Researcher: The target is a YlxR domain-containing protein from an unclassified Candidatus Arthromitus, possibly just one domain of it. The site is largely helical, with loops at its edges, and the binder is a nanobody, numbered sequentially along its chain.

The target sequence is MKAKGILIRKCIGCNERKNKNELIRICRTTSNSVEIDLTYKMEGRGAYICNNNLTCLNDSIKFNKISRALKVEIPSEIVTELQKRIDKF

The starting nanobody is DVQLVESGGGVVQPGGSLRLSCVASGYTGDFFLMGWYRQAPGKEREKVAHILTGGYTDYADSAKGRFTISRDESKNTVYLQMNSLRPEDTAAYYCRAFSASGNAYYWGQGTLVTVSS

Backbone model:
């Protein structure tokens, strides 16, 4: 049974389970680069964060949750890009 | 009630410098984002710079190399050091902040910057 379990992931910020379309995927690729994965299908280790809640991003930065989930340091450019995508001002 | 109060605006000659300050009051938590926007007469408000928790900065192209944003988290204060000012920098400058605990944005009332010879 594919649909429900495949589409649900946990936000590392708030720990709530949500549909993938409510989340941004951050991927450590097989070459160990860190990228924002707009397809949700890039090969590599992924972490998910709410796409509409700057508080989730704040908590993730404050407690180093993205780096811990991906087991790699997160480039500052990725943090800035996440902020811009979540803050659609 | 959270209030953002800007100061440091004024009149300077081209090439001059100003340092803007924005102090938050009525708030006991942390701001995730603090920053500066500006609005020249007859134009839309535009971002100048912001700084996030952790010290991550972002600048508009017009500010890069001339302006420096910084913050003092212990005082809930954000600064904008503006160097090499030009007449086109003339605008009202507004402080903006996002409260993570309040899940809300706040704006200051603005401080005027005039660059003229």

Modeller: All structures and binding changes here come from a computer model's assessment of predicted interfaces, not from measurement. Each trial is compared with the baseline, the best design so far.

Researcher: The first trial changes the binder's Phe98 to Met and Asn103 to Ser, both in CDR3. What happens?

Modeller: Predicted binding is much weaker. Phe98 rests against the target's Leu54, while Asn103 only grazes its Asn53 and Thr55. The variant has no reliable pose. Losing a flat ring against leucine may be the cost, but the two substitutions cannot be separated.

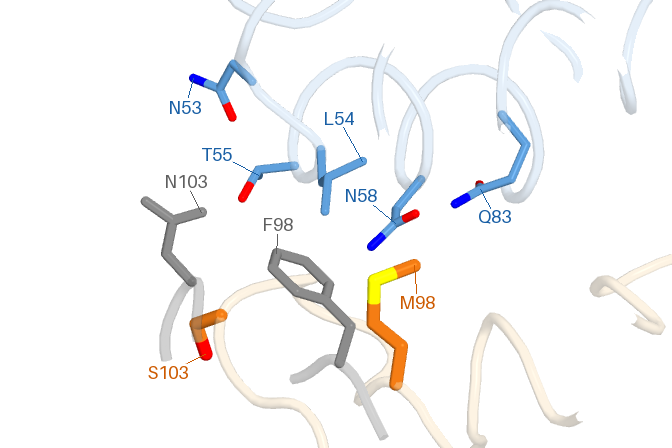
Phe98 to Met and Asn103 to Ser near target Asn53, Leu54 and Thr55, with old side chains gray, new ones orange and target residues blue. Only one of the repeated predictions is pictured each time, with dashes for its possible hydrogen bonds; only those that persist from model to model count as bonds in the text.

Researcher: What about Leu52 to Ser in CDR2, with Ala100 to Thr in CDR3?

Modeller: That pair is predicted to diminish binding. Leu52 lies against the target's Gln83, and Ala100 touches its Asn58 and makes a backbone hydrogen bond to its Thr55. The variant's placement is uncertain. Serine offers less nonpolar surface and threonine adds a branch, so either could be responsible.

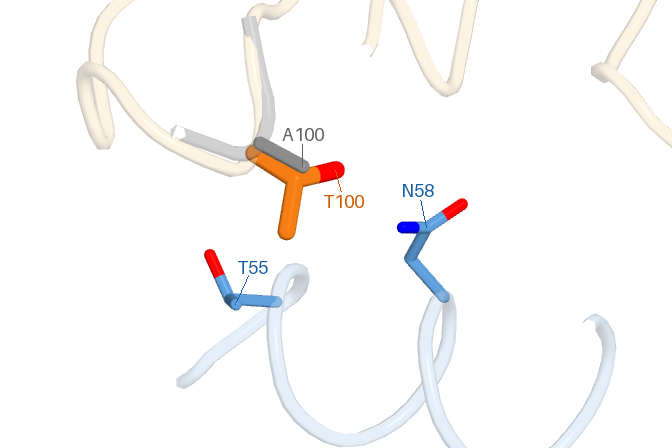
Ala100 to Thr beside target Thr55 and Asn58, with the variant laid onto the earlier design's pose.

Researcher: And the binder's Asp58 to Asn, in CDR2?

Modeller: It scores far below the baseline. Asp58 sits against the target's Thr80 and forms a salt bridge with its Lys84. Asparagine has a similar shape but no charge, which suggests the charge matters, though no dependable pose emerges to show it.

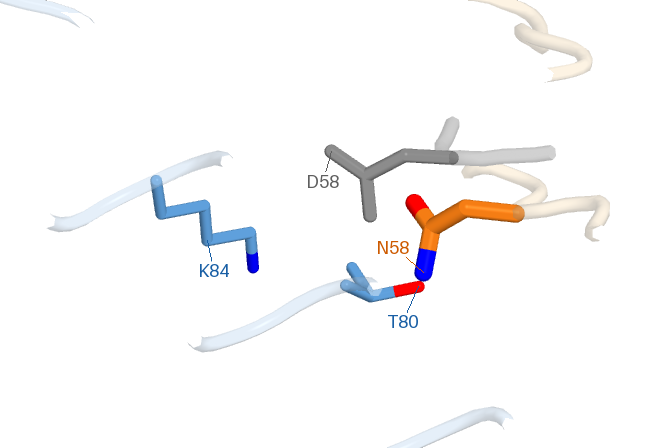
The binder's Asp58 to Asn beside target Thr80 and Lys84.

Researcher: How does Thr53 to Ile fare, in the same loop?

Modeller: The modelled interface improves. Threonine hydrogen-bonds to the target's Asn58, whereas isoleucine packs against that residue and also the target's Ile61 and Lys62. Covering an isoleucine and the hydrocarbon stem of a lysine plausibly outweighs the lost bond. Ile53 joins the baseline.

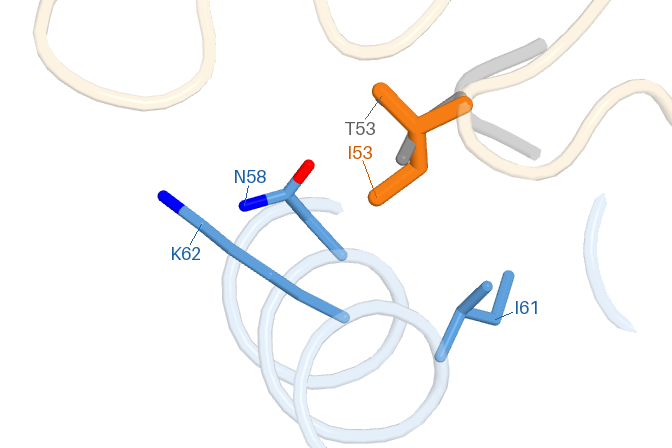
Thr53 to Ile beside target Asn58, Ile61 and Lys62.

Researcher: What does Phe32 to Thr do in CDR1?

Modeller: This variant is expected to be a much weaker binder. Phe32 spreads across the target's Leu54, Leu57, Asn58, Ile61 and Gln83, and with threonine the model cannot settle on a pose. A small polar side chain probably leaves this largely hydrophobic patch unfilled.

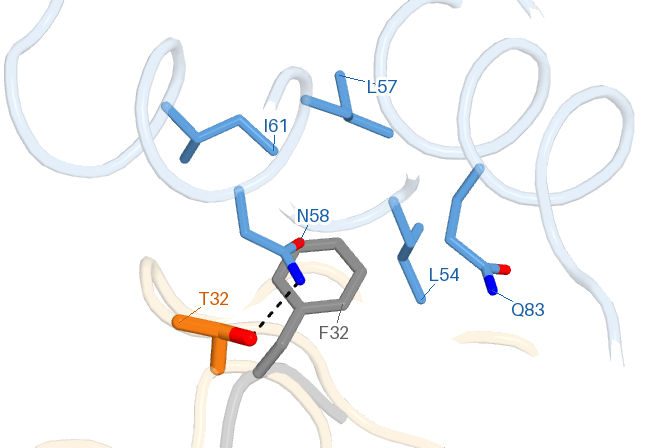
Phe32 to Thr among target Leu54, Leu57, Asn58, Ile61 and Gln83.

Researcher: And its neighbour, Leu33 to Lys?

Modeller: The modelled interface deteriorates sharply. Leu33 leans on the target's Gln83, while the lysine variant cannot be placed with confidence. One possible reason is the cost of partly burying a charge where a nonpolar side chain fits.

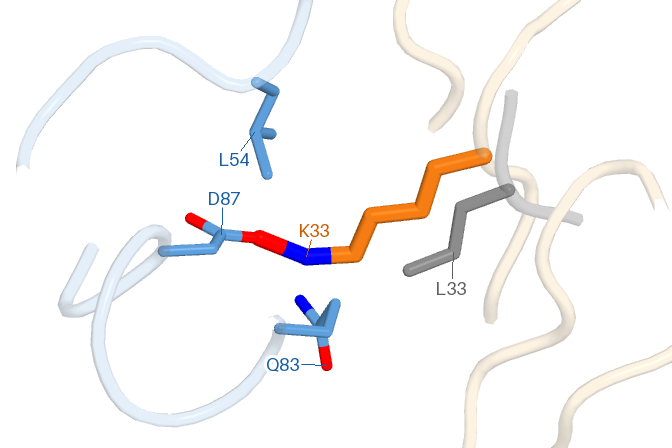
Leu33 to Lys near target Leu54, Gln83 and Asp87.

Researcher: What comes of Tyr56 to Trp in CDR2?

Modeller: Predicted binding is far weaker. Tyr56 lies against the target's helical Ser76 and Val79. Tryptophan is also aromatic, but its larger ring system may not fit there. With no trustworthy pose for the variant, that remains a guess.

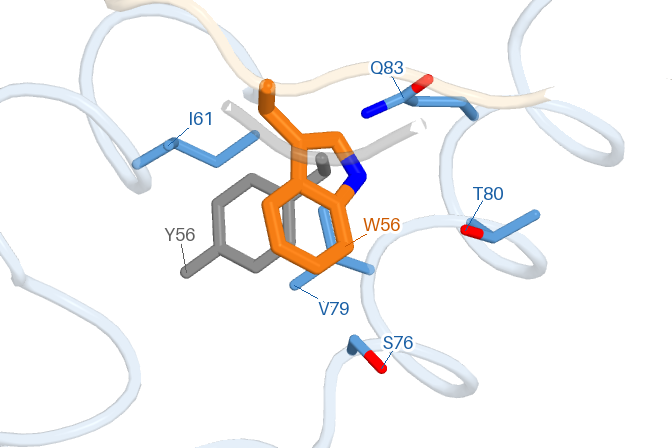
Tyr56 to Trp near target Ser76, Val79 and Thr80.

Researcher: In CDR3, how about Tyr105 to Leu?

Modeller: That is predicted to diminish binding greatly. Tyr105 packs against the target's Leu54 and Asp87 and hydrogen-bonds to the aspartate. Leucine makes no lasting contact, perhaps because it lacks the ring's reach. The binder's Arg96 gains a salt bridge to Asp87, but its Ile53 loses its packing.

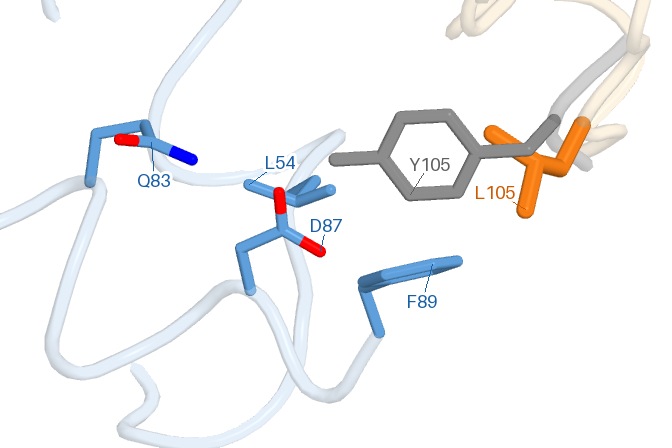
Tyr105 to Leu near target Leu54, Asp87 and Phe89.

Researcher: What is the result of His50 to Thr in CDR2?

Modeller: It scores above the baseline. Both side chains hydrogen-bond to the target's Gln83, so the difference seems to lie elsewhere. The binder's framework residues Tyr37 and Arg45 now meet the target's Phe89, and its Asp58 packs against target Lys84, although Ile53 loses its contacts. The smaller residue may let the nanobody settle differently. Thr50 is carried forward.

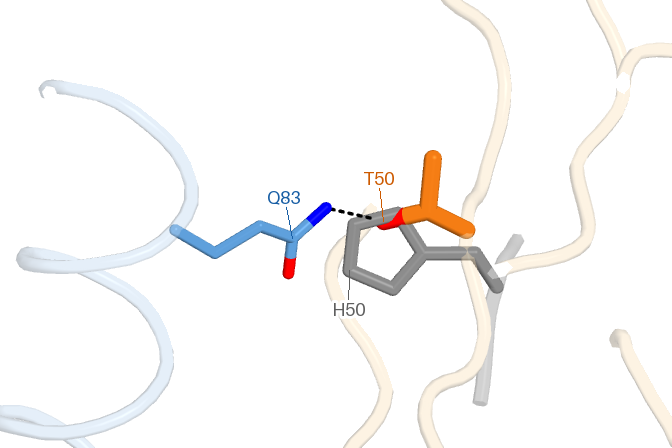
His50 to Thr beside target Gln83.

Researcher: And Asn103 to Arg in CDR3?

Modeller: Predicted binding is essentially unchanged. In this baseline Asn103 hydrogen-bonds to the target's Thr55, which arginine merely brushes. That bond appears to be worth little, and Asn103 stays.

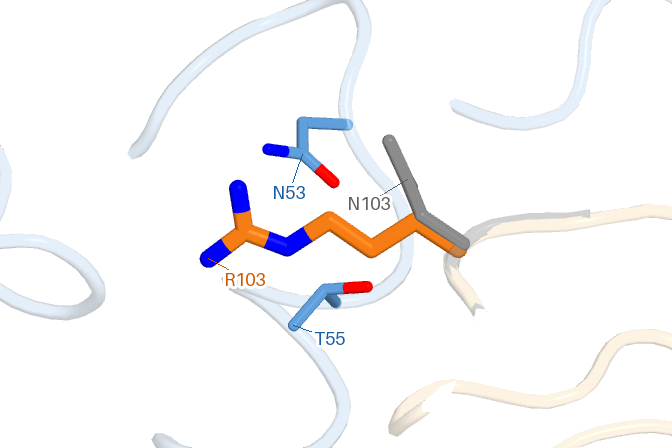
Asn103 to Arg near target Asn53 and Thr55.

Researcher: What follows from Phe31 to Ile in CDR1?

Modeller: The variant is expected to be a weaker binder. Neither residue makes steady contact with the target, so the effect is presumably indirect, perhaps through loop shape. The binder's Asp30 gains a hydrogen bond to target Asn58 and a salt bridge to target Lys62. However, Tyr37 and Arg45 leave the target's Phe89, and Thr50 loses its bond to the target's Gln83.

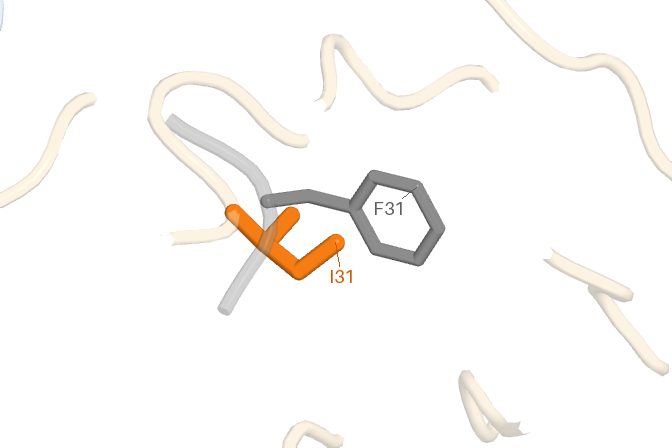
Phe31 to Ile, with no target residue close enough to be drawn.

Researcher: How does Tyr105 to His compare?

Modeller: It scores about level with the baseline, which keeps tyrosine. Histidine gives up the contacts with target Leu54 and Asp87 and lies against target Phe89, while the binder's Arg45 loses touch with that ring. Taken with the leucine trial, this suggests an aromatic ring matters more here than the hydrogen bond.

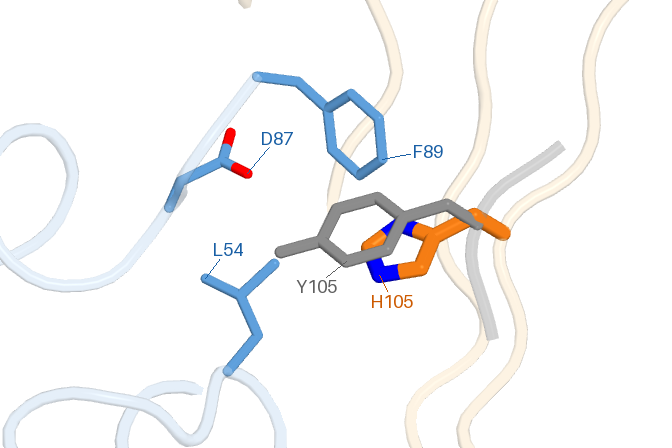
Tyr105 to His near target Leu54, Asp87 and Phe89.

Researcher: What about Leu52 to Lys in CDR2?

Modeller: The modelled interface deteriorates badly. Instead of packing on the target's Gln83, lysine hydrogen-bonds to the backbone of its Gln83, Lys84 and Ile86, and the pose shifts. The binder's Phe32 leaves target Leu57, Asn58 and Ile61 for Gln83, while Leu33 and Tyr56 pick up new contacts. These gains apparently cannot repay pulling Phe32 off its patch.

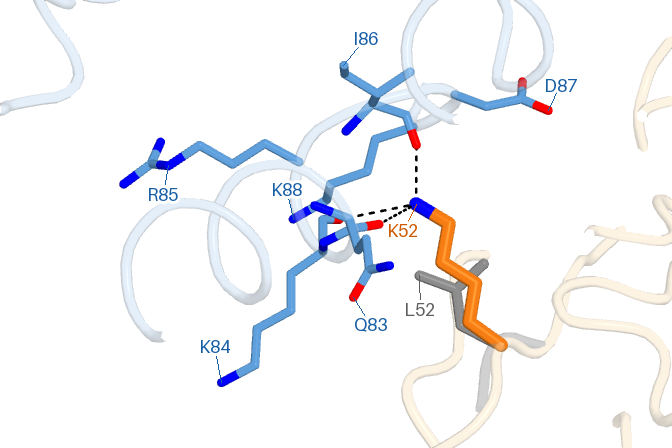
Leu52 to Lys near target Gln83, Lys84 and Ile86, with the old binder laid onto the new pose.

Researcher: And Ala100 to Ser in CDR3?

Modeller: Predicted binding hardly moves. Alanine packs against the target's Thr55 and Asn58, with a backbone hydrogen bond to Thr55. Serine trades these for a hydrogen bond to that asparagine. Either small residue seems acceptable, and alanine remains.

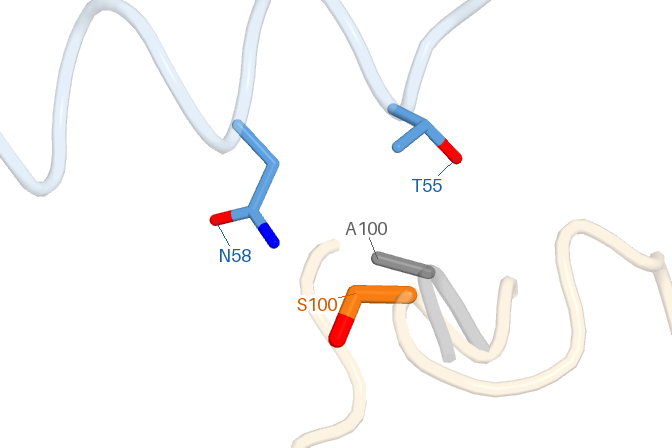
Ala100 to Ser beside target Thr55 and Asn58.

Researcher: What if the binder's Gly54 to Leu, in CDR2, is combined with Asn103 to Arg?

Modeller: Together they are predicted to boost binding. Glycine has no steady contact, and leucine only skims the target's Ile61. Arg103 swaps the hydrogen bond to target Thr55 for packing on target Asn53. The binder's Ile53 regains target Ile61 and Lys62, and its Asp58 regains the salt bridge to target Lys84, while Thr50 loses its hydrogen bond. Arginine alone is neutral on this same baseline, so the gain probably needs the leucine, by itself or in combination. Both enter the baseline.

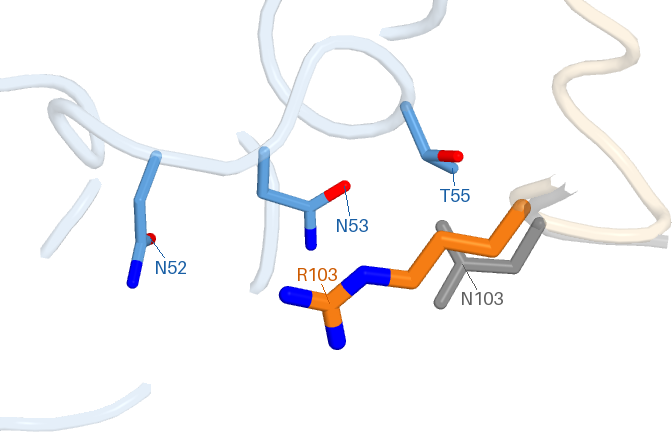
Asn103 to Arg near target Asn52, Asn53 and Thr55.

Researcher: How does the binder's Asp58 to Asn do on this baseline?

Modeller: Predicted binding is much weaker here too. Asparagine still packs against the target's Thr80 and Lys84, but the salt bridge is gone. Thr50 recovers its bond to target Gln83, and Tyr105 loses its packing on target Asp87. With local packing preserved, the missing negative charge is the likeliest cause.

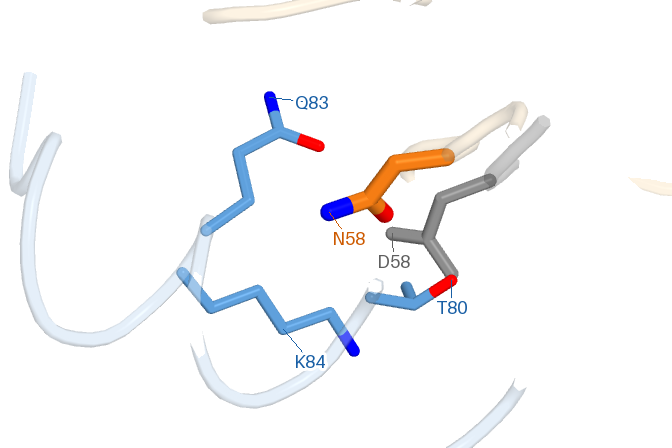
The binder's Asp58 to Asn beside target Thr80, Gln83 and Lys84.

Researcher: What does Phe32 to Leu give?

Modeller: It scores far below the baseline. Phenylalanine covers the target's Leu54, Leu57 and Asn58, whereas leucine touches its Thr55 and Asn58 and misses the leucines. The binder's Leu33 and Thr50 gain contacts, but Ile53 loses its packing and Ala100 its backbone hydrogen bond. Since threonine also fares poorly, the patch seems to need a broad ring, beyond hydrophobicity alone.

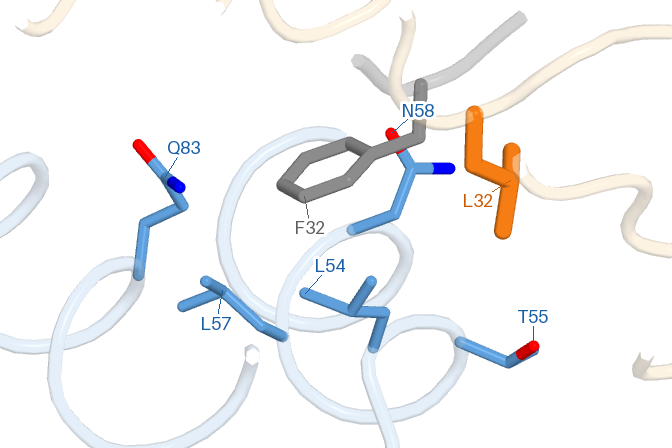
Phe32 to Leu among target Leu54, Thr55, Leu57 and Asn58.

Researcher: And Tyr56 to Leu?

Modeller: That is expected to be a far weaker binder. Leucine touches the target's Ser76 and Val79 just as tyrosine does, so the local contacts do not explain it. Elsewhere, Ile53 leaves target Ile61 and Lys62, and the binder's Asp58 stops packing on target Lys84. Given the tryptophan trial, tyrosine's particular shape may help seat CDR2.

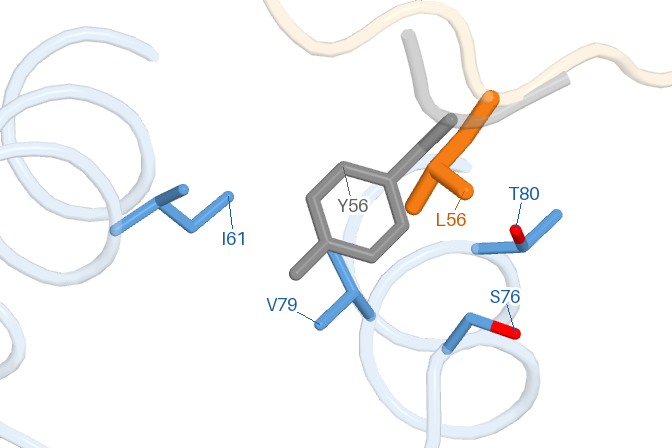
Tyr56 to Leu near target Ile61, Ser76, Val79 and Thr80.

Researcher: Which design comes out best overall?

Modeller: The one carrying His50 to Thr, Thr53 to Ile, Gly54 to Leu and Asn103 to Arg. Its predicted binding is much stronger than the starting design's, and its interface is modelled with confidence.

Its sequence is DVQLVESGGGVVQPGGSLRLSCVASGYTGDFFLMGWYRQAPGKEREKVATILILGYTDYADSAKGRFTISRDESKNTVYLQMNSLRPEDTAAYYCRAFSASGRAYYWGQGTLVTVSS

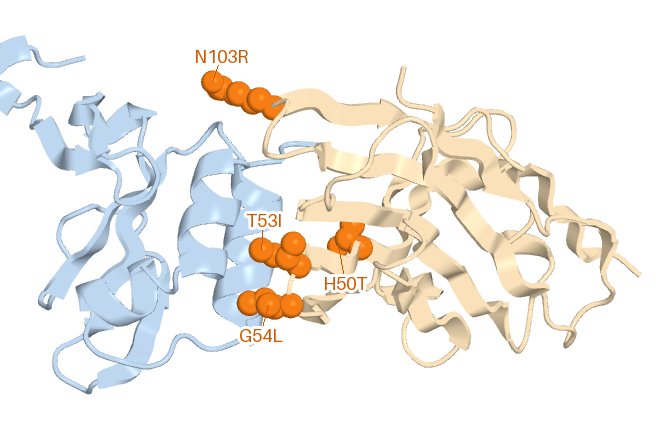
The whole final complex, with the target pale blue, the binder pale orange and side chains that differ from the start as orange spheres.

Researcher: So what does this target want from a binder?

Modeller: The predictions favor phenylalanine at binder position 32 over the target's Leu54 and Leu57, a negative charge at 58 facing its Lys84, and tyrosine at 56 against its Ser76 and Val79. They favor an aromatic ring at 105, leucines at 33 and 52 against the target's Gln83, and isoleucine at 53 toward its Ile61 and Lys62. Threonine is preferred to histidine at 50, and alanine or serine suits 100. Leucine at 54 is supported only alongside arginine at 103.

In the final model, the binder's Phe98 also rests on target Leu54, its Arg96 pairs with target Asp87, and its framework residues Tyr37, Arg45 and Trp107 gather around target Phe89, though none of these is varied alone.

The predictions argue against lysine at 33 or 52, neutralizing 58, tryptophan at 56, and replacing the rings at 31, 32, 56 or 105 with nonaromatic side chains. A new hydrogen bond or salt bridge appears to be a poor trade when it disturbs the packing that seats the nanobody.